Single-residue changes in a nanobody designed against a Streptomyces SH3 domain-containing protein

The starting design is a 124-residue nanobody (VHH) that sits against an SH3 domain-containing protein from Streptomyces mainly through its CDR3 loop, with further contacts from CDR1, CDR2 and the framework. All structures and binding effects described here are computed, and none is measured.

Target sequence: MKLKKALVSITATTAALGGFTIGGATPASAAGYGCGSVGRNISDAVHKVVVGDMLNGPSASCRQTRSVASGTTFYAWCGVYNKHGNLWVYGRTSDDSTGWIYSQDLTKESGSVKIC

Starting design: EVQLLESGGGEVQPGGSLRLSCAASGFTISSDIMSWYRQAPGKQREWVSTITSSGTTNYAESVKGRFTISRDNAKNTLYLQMSSLRAEDTAVYYCARRLSRGEVSLSPENLYVWGQGTLVTVKP

Predicted starting complex, target first:
């Protein structure tokens, strides 16, 4: 199984739900951020793009809006932990495109990313 | 089962060269984006280089011109040729596989597979 970052097996949910769980469903930072959402410019972080799948929201299931070349500077403005517990970062490329990139697809150059 | 196994690390003098290998099993290396990362003691893991499925390469500024990423599809092996090595290149080097978002039977959010790492030490 390729889930290799500290596999968090919080799939055993206790709430009465068909895909709805209290323990693992929605981190507080993900509330209000779905596909089509935009973040806020509140951080002075600079990252470099490793893999440039830029999406319209903070989930791998959201629509890709742009393919950004590896090595492109990404001004990282804020981040969201989505319902899977994964950190997605909203920001702007050096060519002025904005969108969400998965945090592991970026590498930090300077600064820190605040939660949106 | 998918595995990535790095080898080729060791001690080297400043200015020296090493070639790291990452043998892949359980998938076809040319189908995915492959990268090298490194982690020096007490530091965060940092990106070194990426080769895309189409063969496009990119490098961190700190290694550009000294390191070359490549792959041998017949051997299902990723390489990092390192030359002009410096003390700051001392780190554990990791091979990483990044899956495309639409191809996995796994959770759509589990996009990375990591090797165990191989140590490179450049003597001061």

Residues are numbered sequentially along each chain, not by an antibody scheme. In the binder's CDR3, Arg98 lies against target Val51 and forms salt bridges with Asp53 and Asp105. Binder Arg101 also pairs with Asp53 and reaches the target loop around Ala60, while binder Glu109 hydrogen-bonds to target Ser59, Asn82, Asn86 and the Ala60 backbone. Binder Leu111 and Tyr112 both rest on target Tyr102. Outside CDR3, binder Ile33 meets target Val51, binder Trp47 covers target Lys48, Val50 and Thr107, and binder Asn58 hydrogen-bonds to the backbone of target Ser70.

Predicted affinity for the target after p.Leu111Glu is greatly reduced relative to the starting design. Leu111 in CDR3 offers a nonpolar surface to target Tyr102, and with glutamate there the binder cannot be placed reliably. A likely reason is the cost of drawing a carboxylate out of water to lie against an aromatic ring.

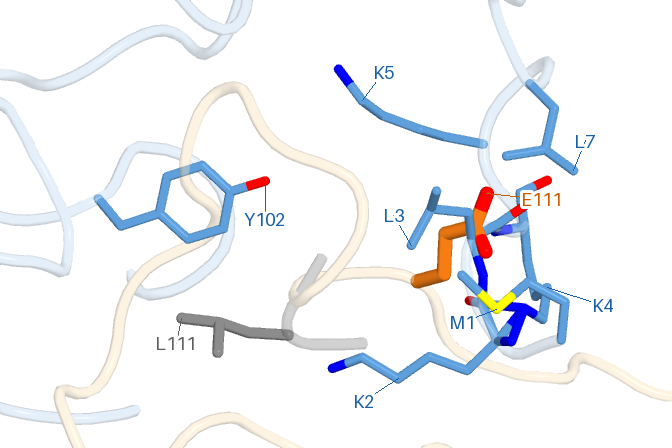
The p.Leu111Glu variant is laid onto the earlier pose near target Tyr102 and Lys2, with the old side chain gray, the new one orange and target residues blue. These views use one predicted model apiece and draw its polar contacts as dashes; the text follows the consensus of the predictions, so the two can differ.

The expectation is that p.Leu99Glu leaves binding about unchanged. Neither residue at this CDR3 position keeps a lasting contact with the target, which may be why the charge is tolerated. The binder does shift, losing the hydrogen bonds from its Asn58 to the target Ser70 backbone and from its Glu109 to target Ser59 and the Ala60 backbone. The change is not kept.

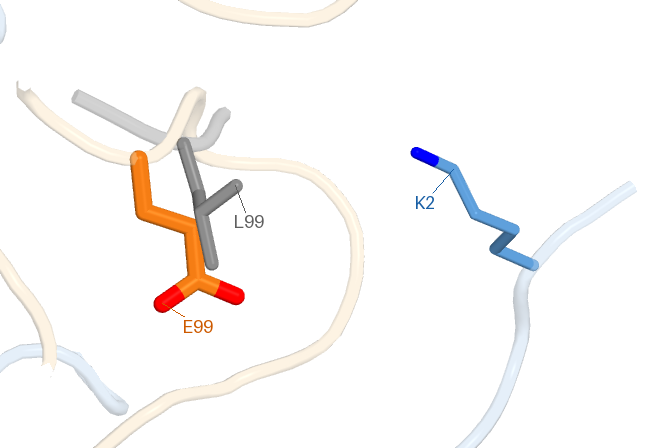
The p.Leu99Glu change is shown with target Lys2.

Carrying p.Thr50Asp, the binder is predicted to attach far less firmly. Thr50 in CDR2 only grazes target Val50, yet the aspartate design has no dependable bound arrangement. So light a contact is probably a small loss, and the greater problem may be a negative charge beside a hydrophobic part of the target.

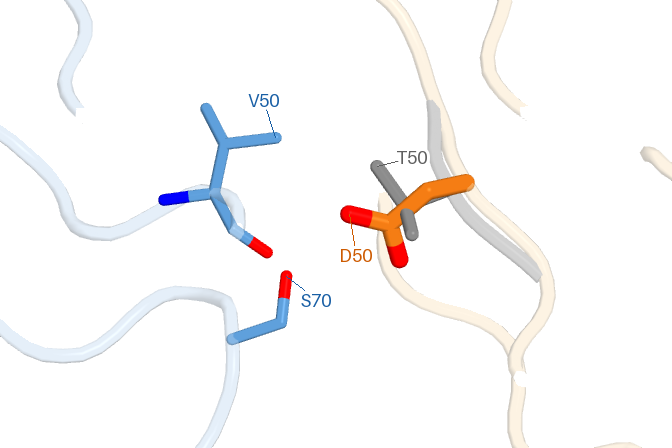
The p.Thr50Asp variant is laid onto the earlier pose beside target Val50 and Ser70.

In short, the modelled result of p.Arg98Trp is much worse. Arginine at this CDR3 position combines a long aliphatic stem, suited to target Val51, with a positive tip that pairs with target Asp53 and Asp105. Tryptophan is bulky and uncharged, and no well-defined complex emerges, plausibly because the aspartates lose their partner.

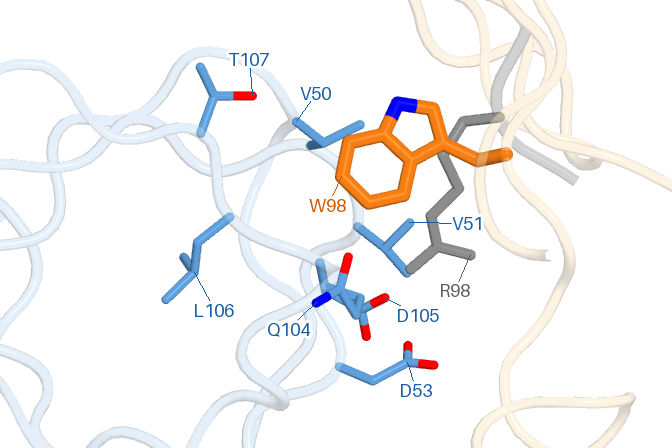
The p.Arg98Trp change is shown with target Val50, Val51, Asp53, Gln104 and Asp105.

Computed affinity after p.Tyr112Asn falls sharply. Tyr112 in CDR3 lies against target Tyr102, Gln104 and Asp105, hydrogen-bonding to Asp105 and the Gln104 backbone. With asparagine the binder's position becomes uncertain. Although an amide can form hydrogen bonds, it presumably lacks the reach and broad surface of the phenol ring.

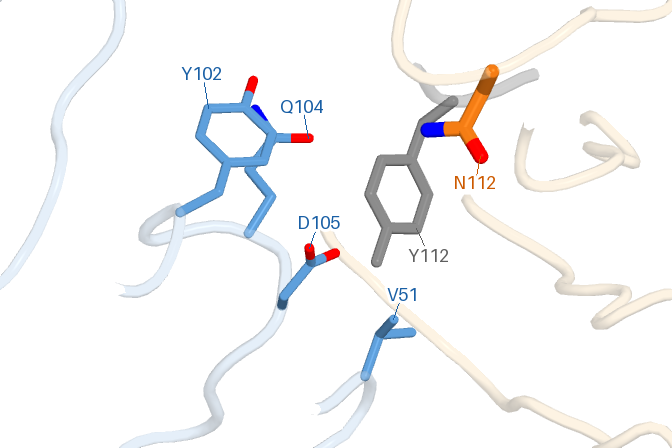
The p.Tyr112Asn change is shown with target Val51, Tyr102, Gln104 and Asp105.

The change p.Arg98Tyr is expected to weaken binding severely. The arginine's salt bridges to target Asp53 and Asp105 are removed, and no convincing pose remains. A tyrosine ring could in principle cover target Val51, but its neutral hydroxyl appears to be a poor substitute for a positive charge among acidic residues.

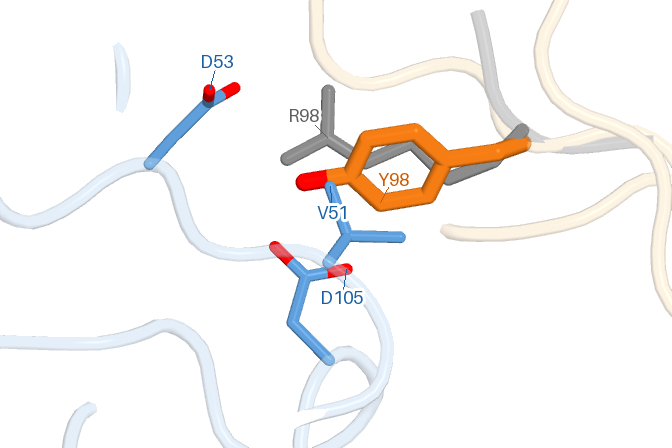
The p.Arg98Tyr variant is laid onto the earlier pose beside target Val51, Asp53 and Asp105.

With p.Asn110Glu, the binder is predicted to hold the target less firmly. Position 110 in CDR3 makes no persistent contact before or after the change. The pose moves, however, and neighbouring Glu109 loses its hydrogen bonds to target Ser59 and the Ala60 backbone, along with its packing against Ala60. Adjacent negative charges may disturb the loop, although p.Leu99Glu loses the same bonds without a clear penalty, so their loss is an incomplete explanation.

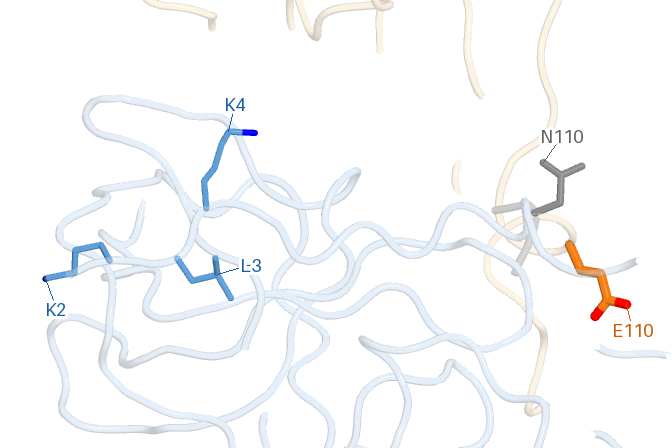
The p.Asn110Glu change is shown with target Lys2, Leu3 and Lys4.

Put briefly, p.Arg98Ile is computed to be far worse. Isoleucine would suit target Val51 chemically, but it has nothing to offer Asp53 and Asp105, the arginine's charged partners. The design finds no reliable placement, which suggests that hydrophobic contact alone is insufficient here.

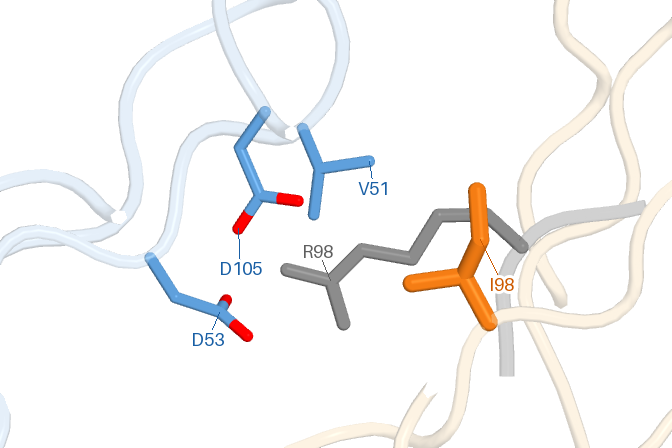
The p.Arg98Ile change is shown with target Val51, Asp53 and Asp105.

Modelled affinity after p.Tyr112Glu is greatly reduced. The ring that rests on target Tyr102 and Gln104 is gone, and the complex is no longer well defined. Glutamate would also put a negative charge near target Asp105, probably exchanging a hydrogen bond for repulsion.

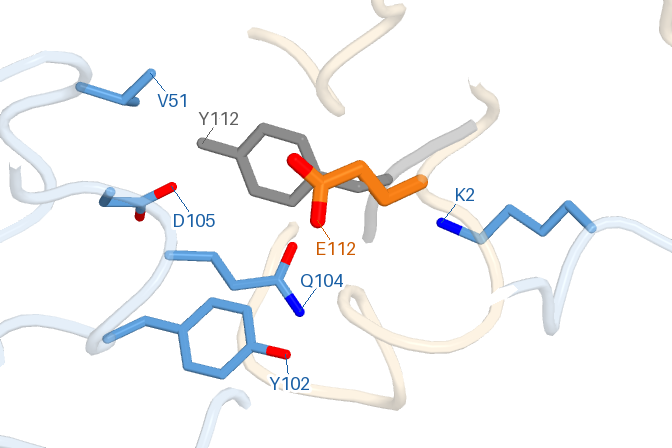
The p.Tyr112Glu variant is laid onto the earlier pose beside target Val51, Tyr102, Gln104 and Asp105.

The prediction is that p.Arg98His weakens binding greatly. Histidine is shorter than arginine and mostly uncharged at neutral pH, so it is unlikely to reproduce the bridge across target Asp53 and Asp105. No trustworthy pose is obtained, and the starting design remains the best design so far.

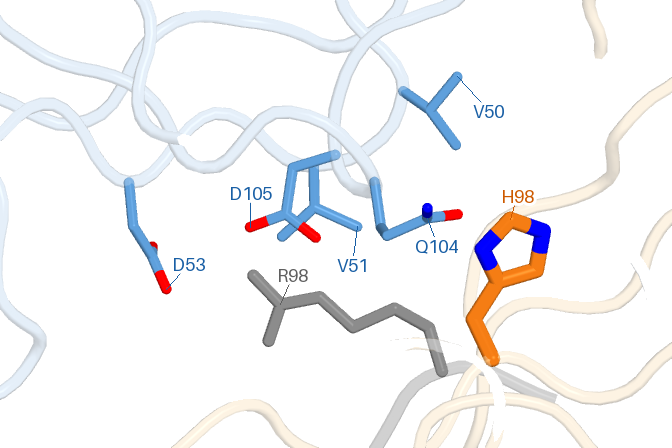
The p.Arg98His change is shown with target Val50, Val51, Asp53, Gln104 and Asp105.

Carrying p.Arg101His, the binder is expected to attach more firmly. Arg101 in CDR3 forms a salt bridge with target Asp53 and hydrogen-bonds to Gln64 and the backbones of Ala60 and Cys62. Histidine gives these up and retains only the packing against target Leu55 and Ala60. As the binder resettles, its Asn58 gains a hydrogen bond to target Ser70 and its Leu111 reaches target Trp88. The compact ring may allow a better overall fit that outweighs the lost polar contacts. This becomes the best design so far, and the change is carried forward.

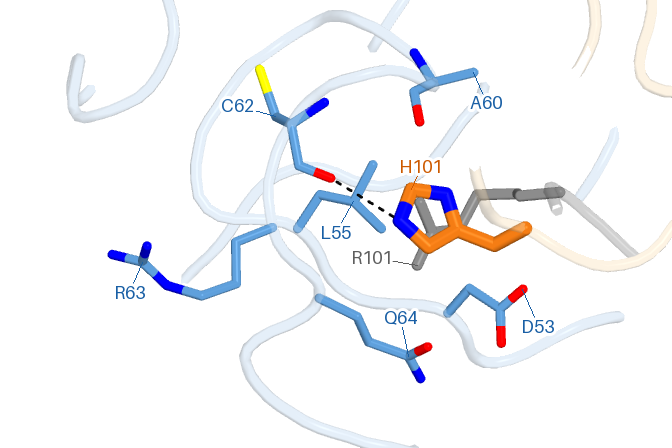
The p.Arg101His change is shown with target Asp53, Leu55, Ala60, Cys62 and Gln64.

The computed verdict on adding p.Ser35Arg is much worse. Ser35 in CDR1 just brushes target Val50, whereas the arginine design cannot be positioned with confidence. A long, charged side chain probably fits poorly in the space next to this valine.

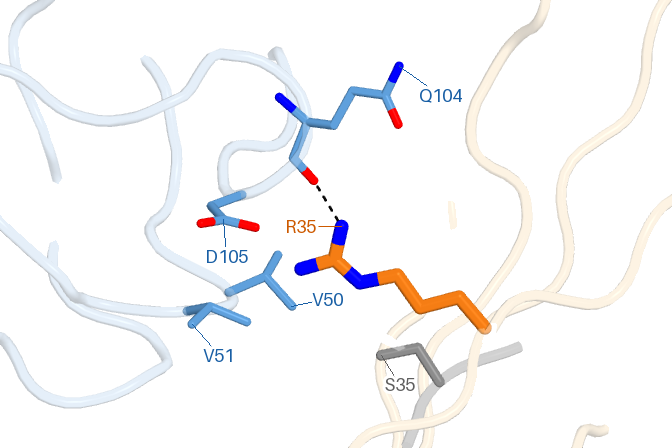
The p.Ser35Arg change is shown with target Val50, Val51, Gln104 and Asp105.

Predicted affinity after p.Pro108His is improved. Pro108 in CDR3 makes only glancing contact with target His84, and histidine is similarly marginal against His84 and Asn86, so direct contacts do not explain the gain. The pose shifts, and release of the proline's backbone constraint may help the loop settle. The best design so far now carries p.Arg101His + p.Pro108His.

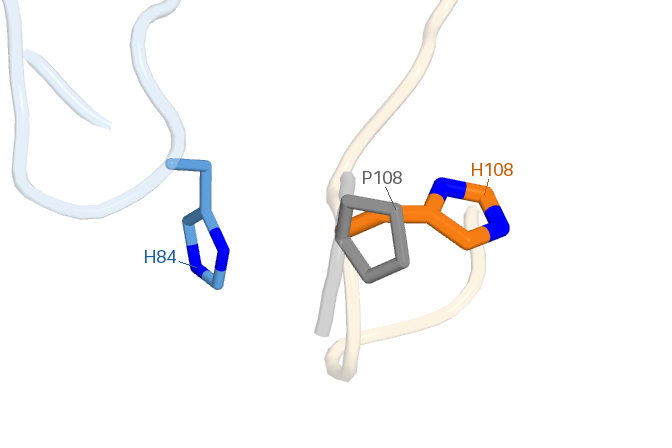
The p.Pro108His change is shown with target His84.

The change p.Asn58Gln is expected to leave binding much as it is. In the best design so far, CDR2 Asn58 hydrogen-bonds to target Ser70. Glutamine, longer by a methylene group, lies against the same serine and bonds to its backbone in an adjusted pose. The amides appear roughly interchangeable, and asparagine is retained.

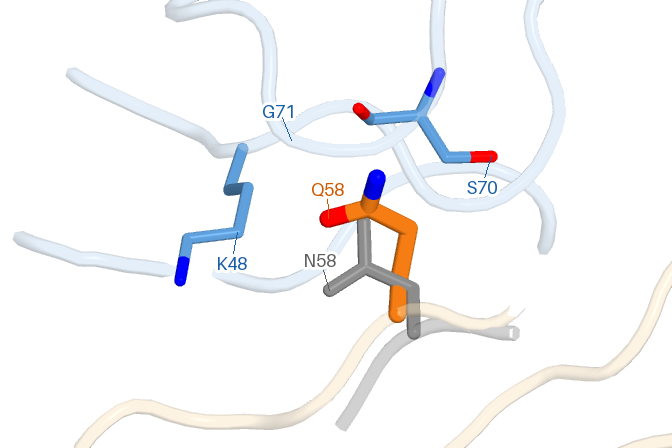
The p.Asn58Gln change is shown with target Lys48, Ser70 and Gly71.

With p.Ser35Ile, the binder is predicted to attach more firmly. Ser35 has no sustained target contact in the best design so far, whereas isoleucine packs against target Val50. The binder moves so that its Trp47 meets target Ser70 and Gly71 and its His101 renews contact with target Leu55, although its Asn58 loses the hydrogen bond to Ser70. Together with the arginine result, this suggests that the space beside Val50 suits a moderately sized nonpolar group. The change is carried forward with p.Arg101His + p.Pro108His.

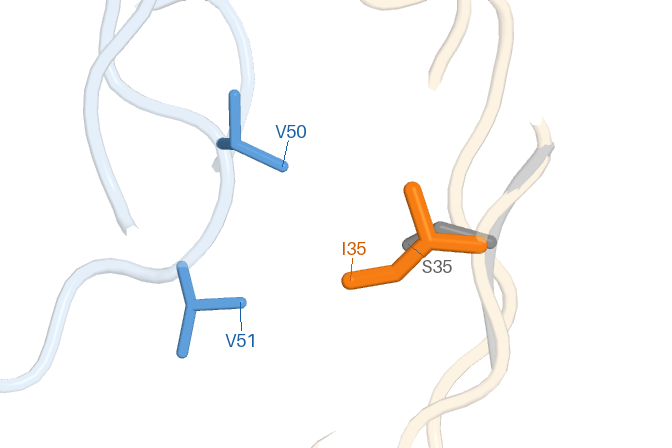
The p.Ser35Ile change is shown with target Val50 and Val51, the old binder being laid onto the new pose.

In brief, p.Tyr112His is modelled as far worse. Histidine preserves the packing against target Tyr102 and Gln104 and the hydrogen bond to Asp105, but not the bond to the Gln104 backbone. The backbone of binder Glu109 also loses its bond to target Asn86. The penalty is large for such modest differences, which suggests that the length and hydroxyl placement of tyrosine matter.

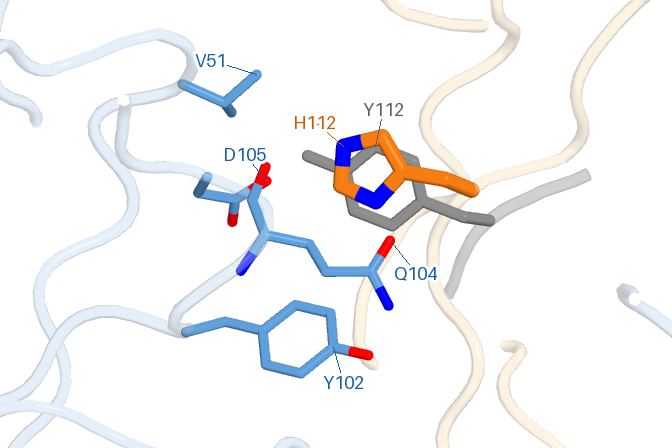
The p.Tyr112His change is shown with target Val51, Tyr102, Gln104 and Asp105.

Computed affinity after p.Arg98Gly drops steeply. Glycine has no side chain to cover target Val51 or pair with Asp53 and Asp105, and it may also loosen CDR3. No dependable complex is found, so the changes already adopted do not appear to compensate for emptying this position.

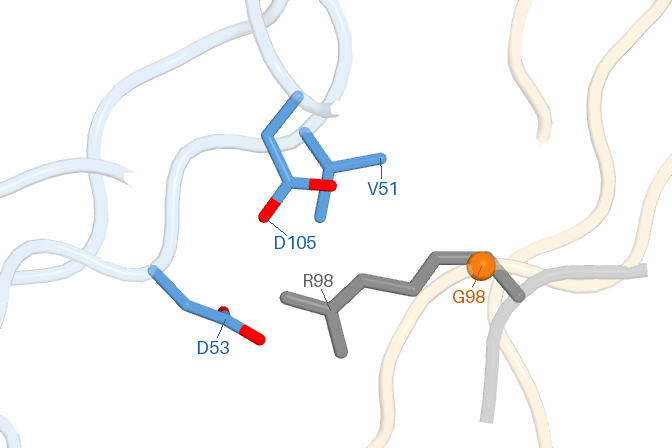
The p.Arg98Gly change is shown with target Val51, Asp53 and Asp105.

The expectation is that p.Arg98His, now made on the design carrying p.Ser35Ile + p.Arg101His + p.Pro108His, weakens binding. This time the complex stays defined, with histidine lying against target Val51 and Asp105 and hydrogen-bonding to the latter, but the salt bridges to Asp53 and Asp105 are lost. The penalty is milder than on the starting design, perhaps because the rest of the interface now holds the binder in place. Arginine is retained.

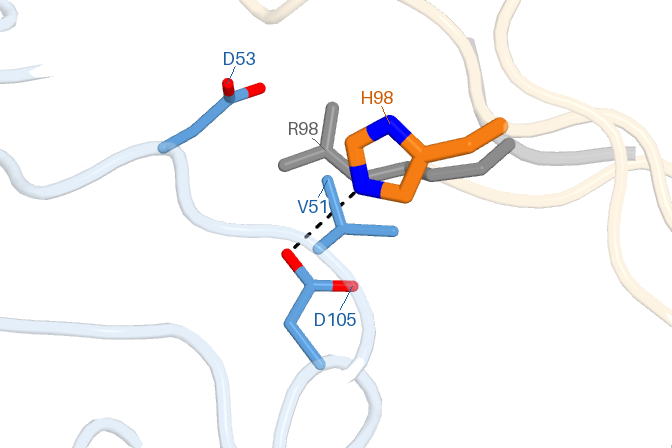
The p.Arg98His change is shown with target Val51, Asp53 and Asp105.

The best design overall carries p.Ser35Ile + p.Arg101His + p.Pro108His. It is predicted to bind far better than the starting design, and its interface is modelled with confidence.

Final design: EVQLLESGGGEVQPGGSLRLSCAASGFTISSDIMIWYRQAPGKQREWVSTITSSGTTNYAESVKGRFTISRDNAKNTLYLQMSSLRAEDTAVYYCARRLSHGEVSLSHENLYVWGQGTLVTVKP

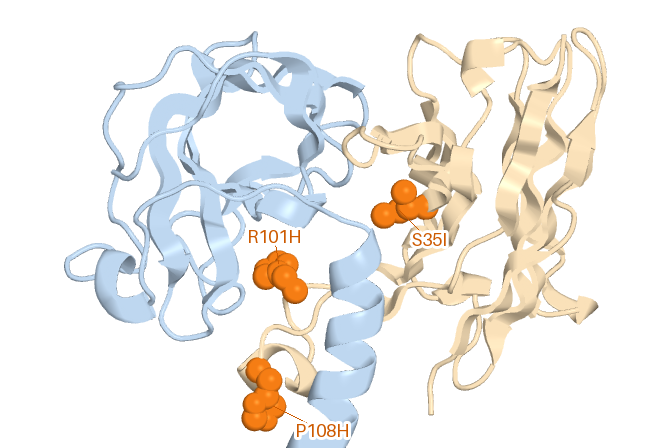
The whole final complex is shown with the target pale blue, the binder pale orange and the side chains of p.Ser35Ile + p.Arg101His + p.Pro108His as orange spheres.

For this target, the predictions favor a binder anchored by CDR3. Position 98 calls for the reach and positive charge of arginine against target Asp53 and Asp105, position 112 for tyrosine against target Tyr102, Gln104 and Asp105, and position 111 for a nonpolar residue such as leucine beside Tyr102. Binder Glu109 hydrogen-bonds to target Ser59, Asn82, Asn86, Trp88 and the Ala60 backbone, although no design tests its replacement. Histidine is preferred to arginine at 101, against target Leu55 and Ala60, and to proline at 108, for reasons that remain unclear.

Outside CDR3, the predictions favor hydrophobic cover for target Val50 and Val51, supplied by binder Ile33, Ile35 and Trp47. Framework Tyr37 and Arg45 add hydrogen bonds to target Gln104, and either asparagine or glutamine serves at binder position 58. They disfavor charged residues facing Val50 (arginine at 35, aspartate at 50), glutamate at binder positions 110 to 112, and every tested replacement of Arg98 or Tyr112.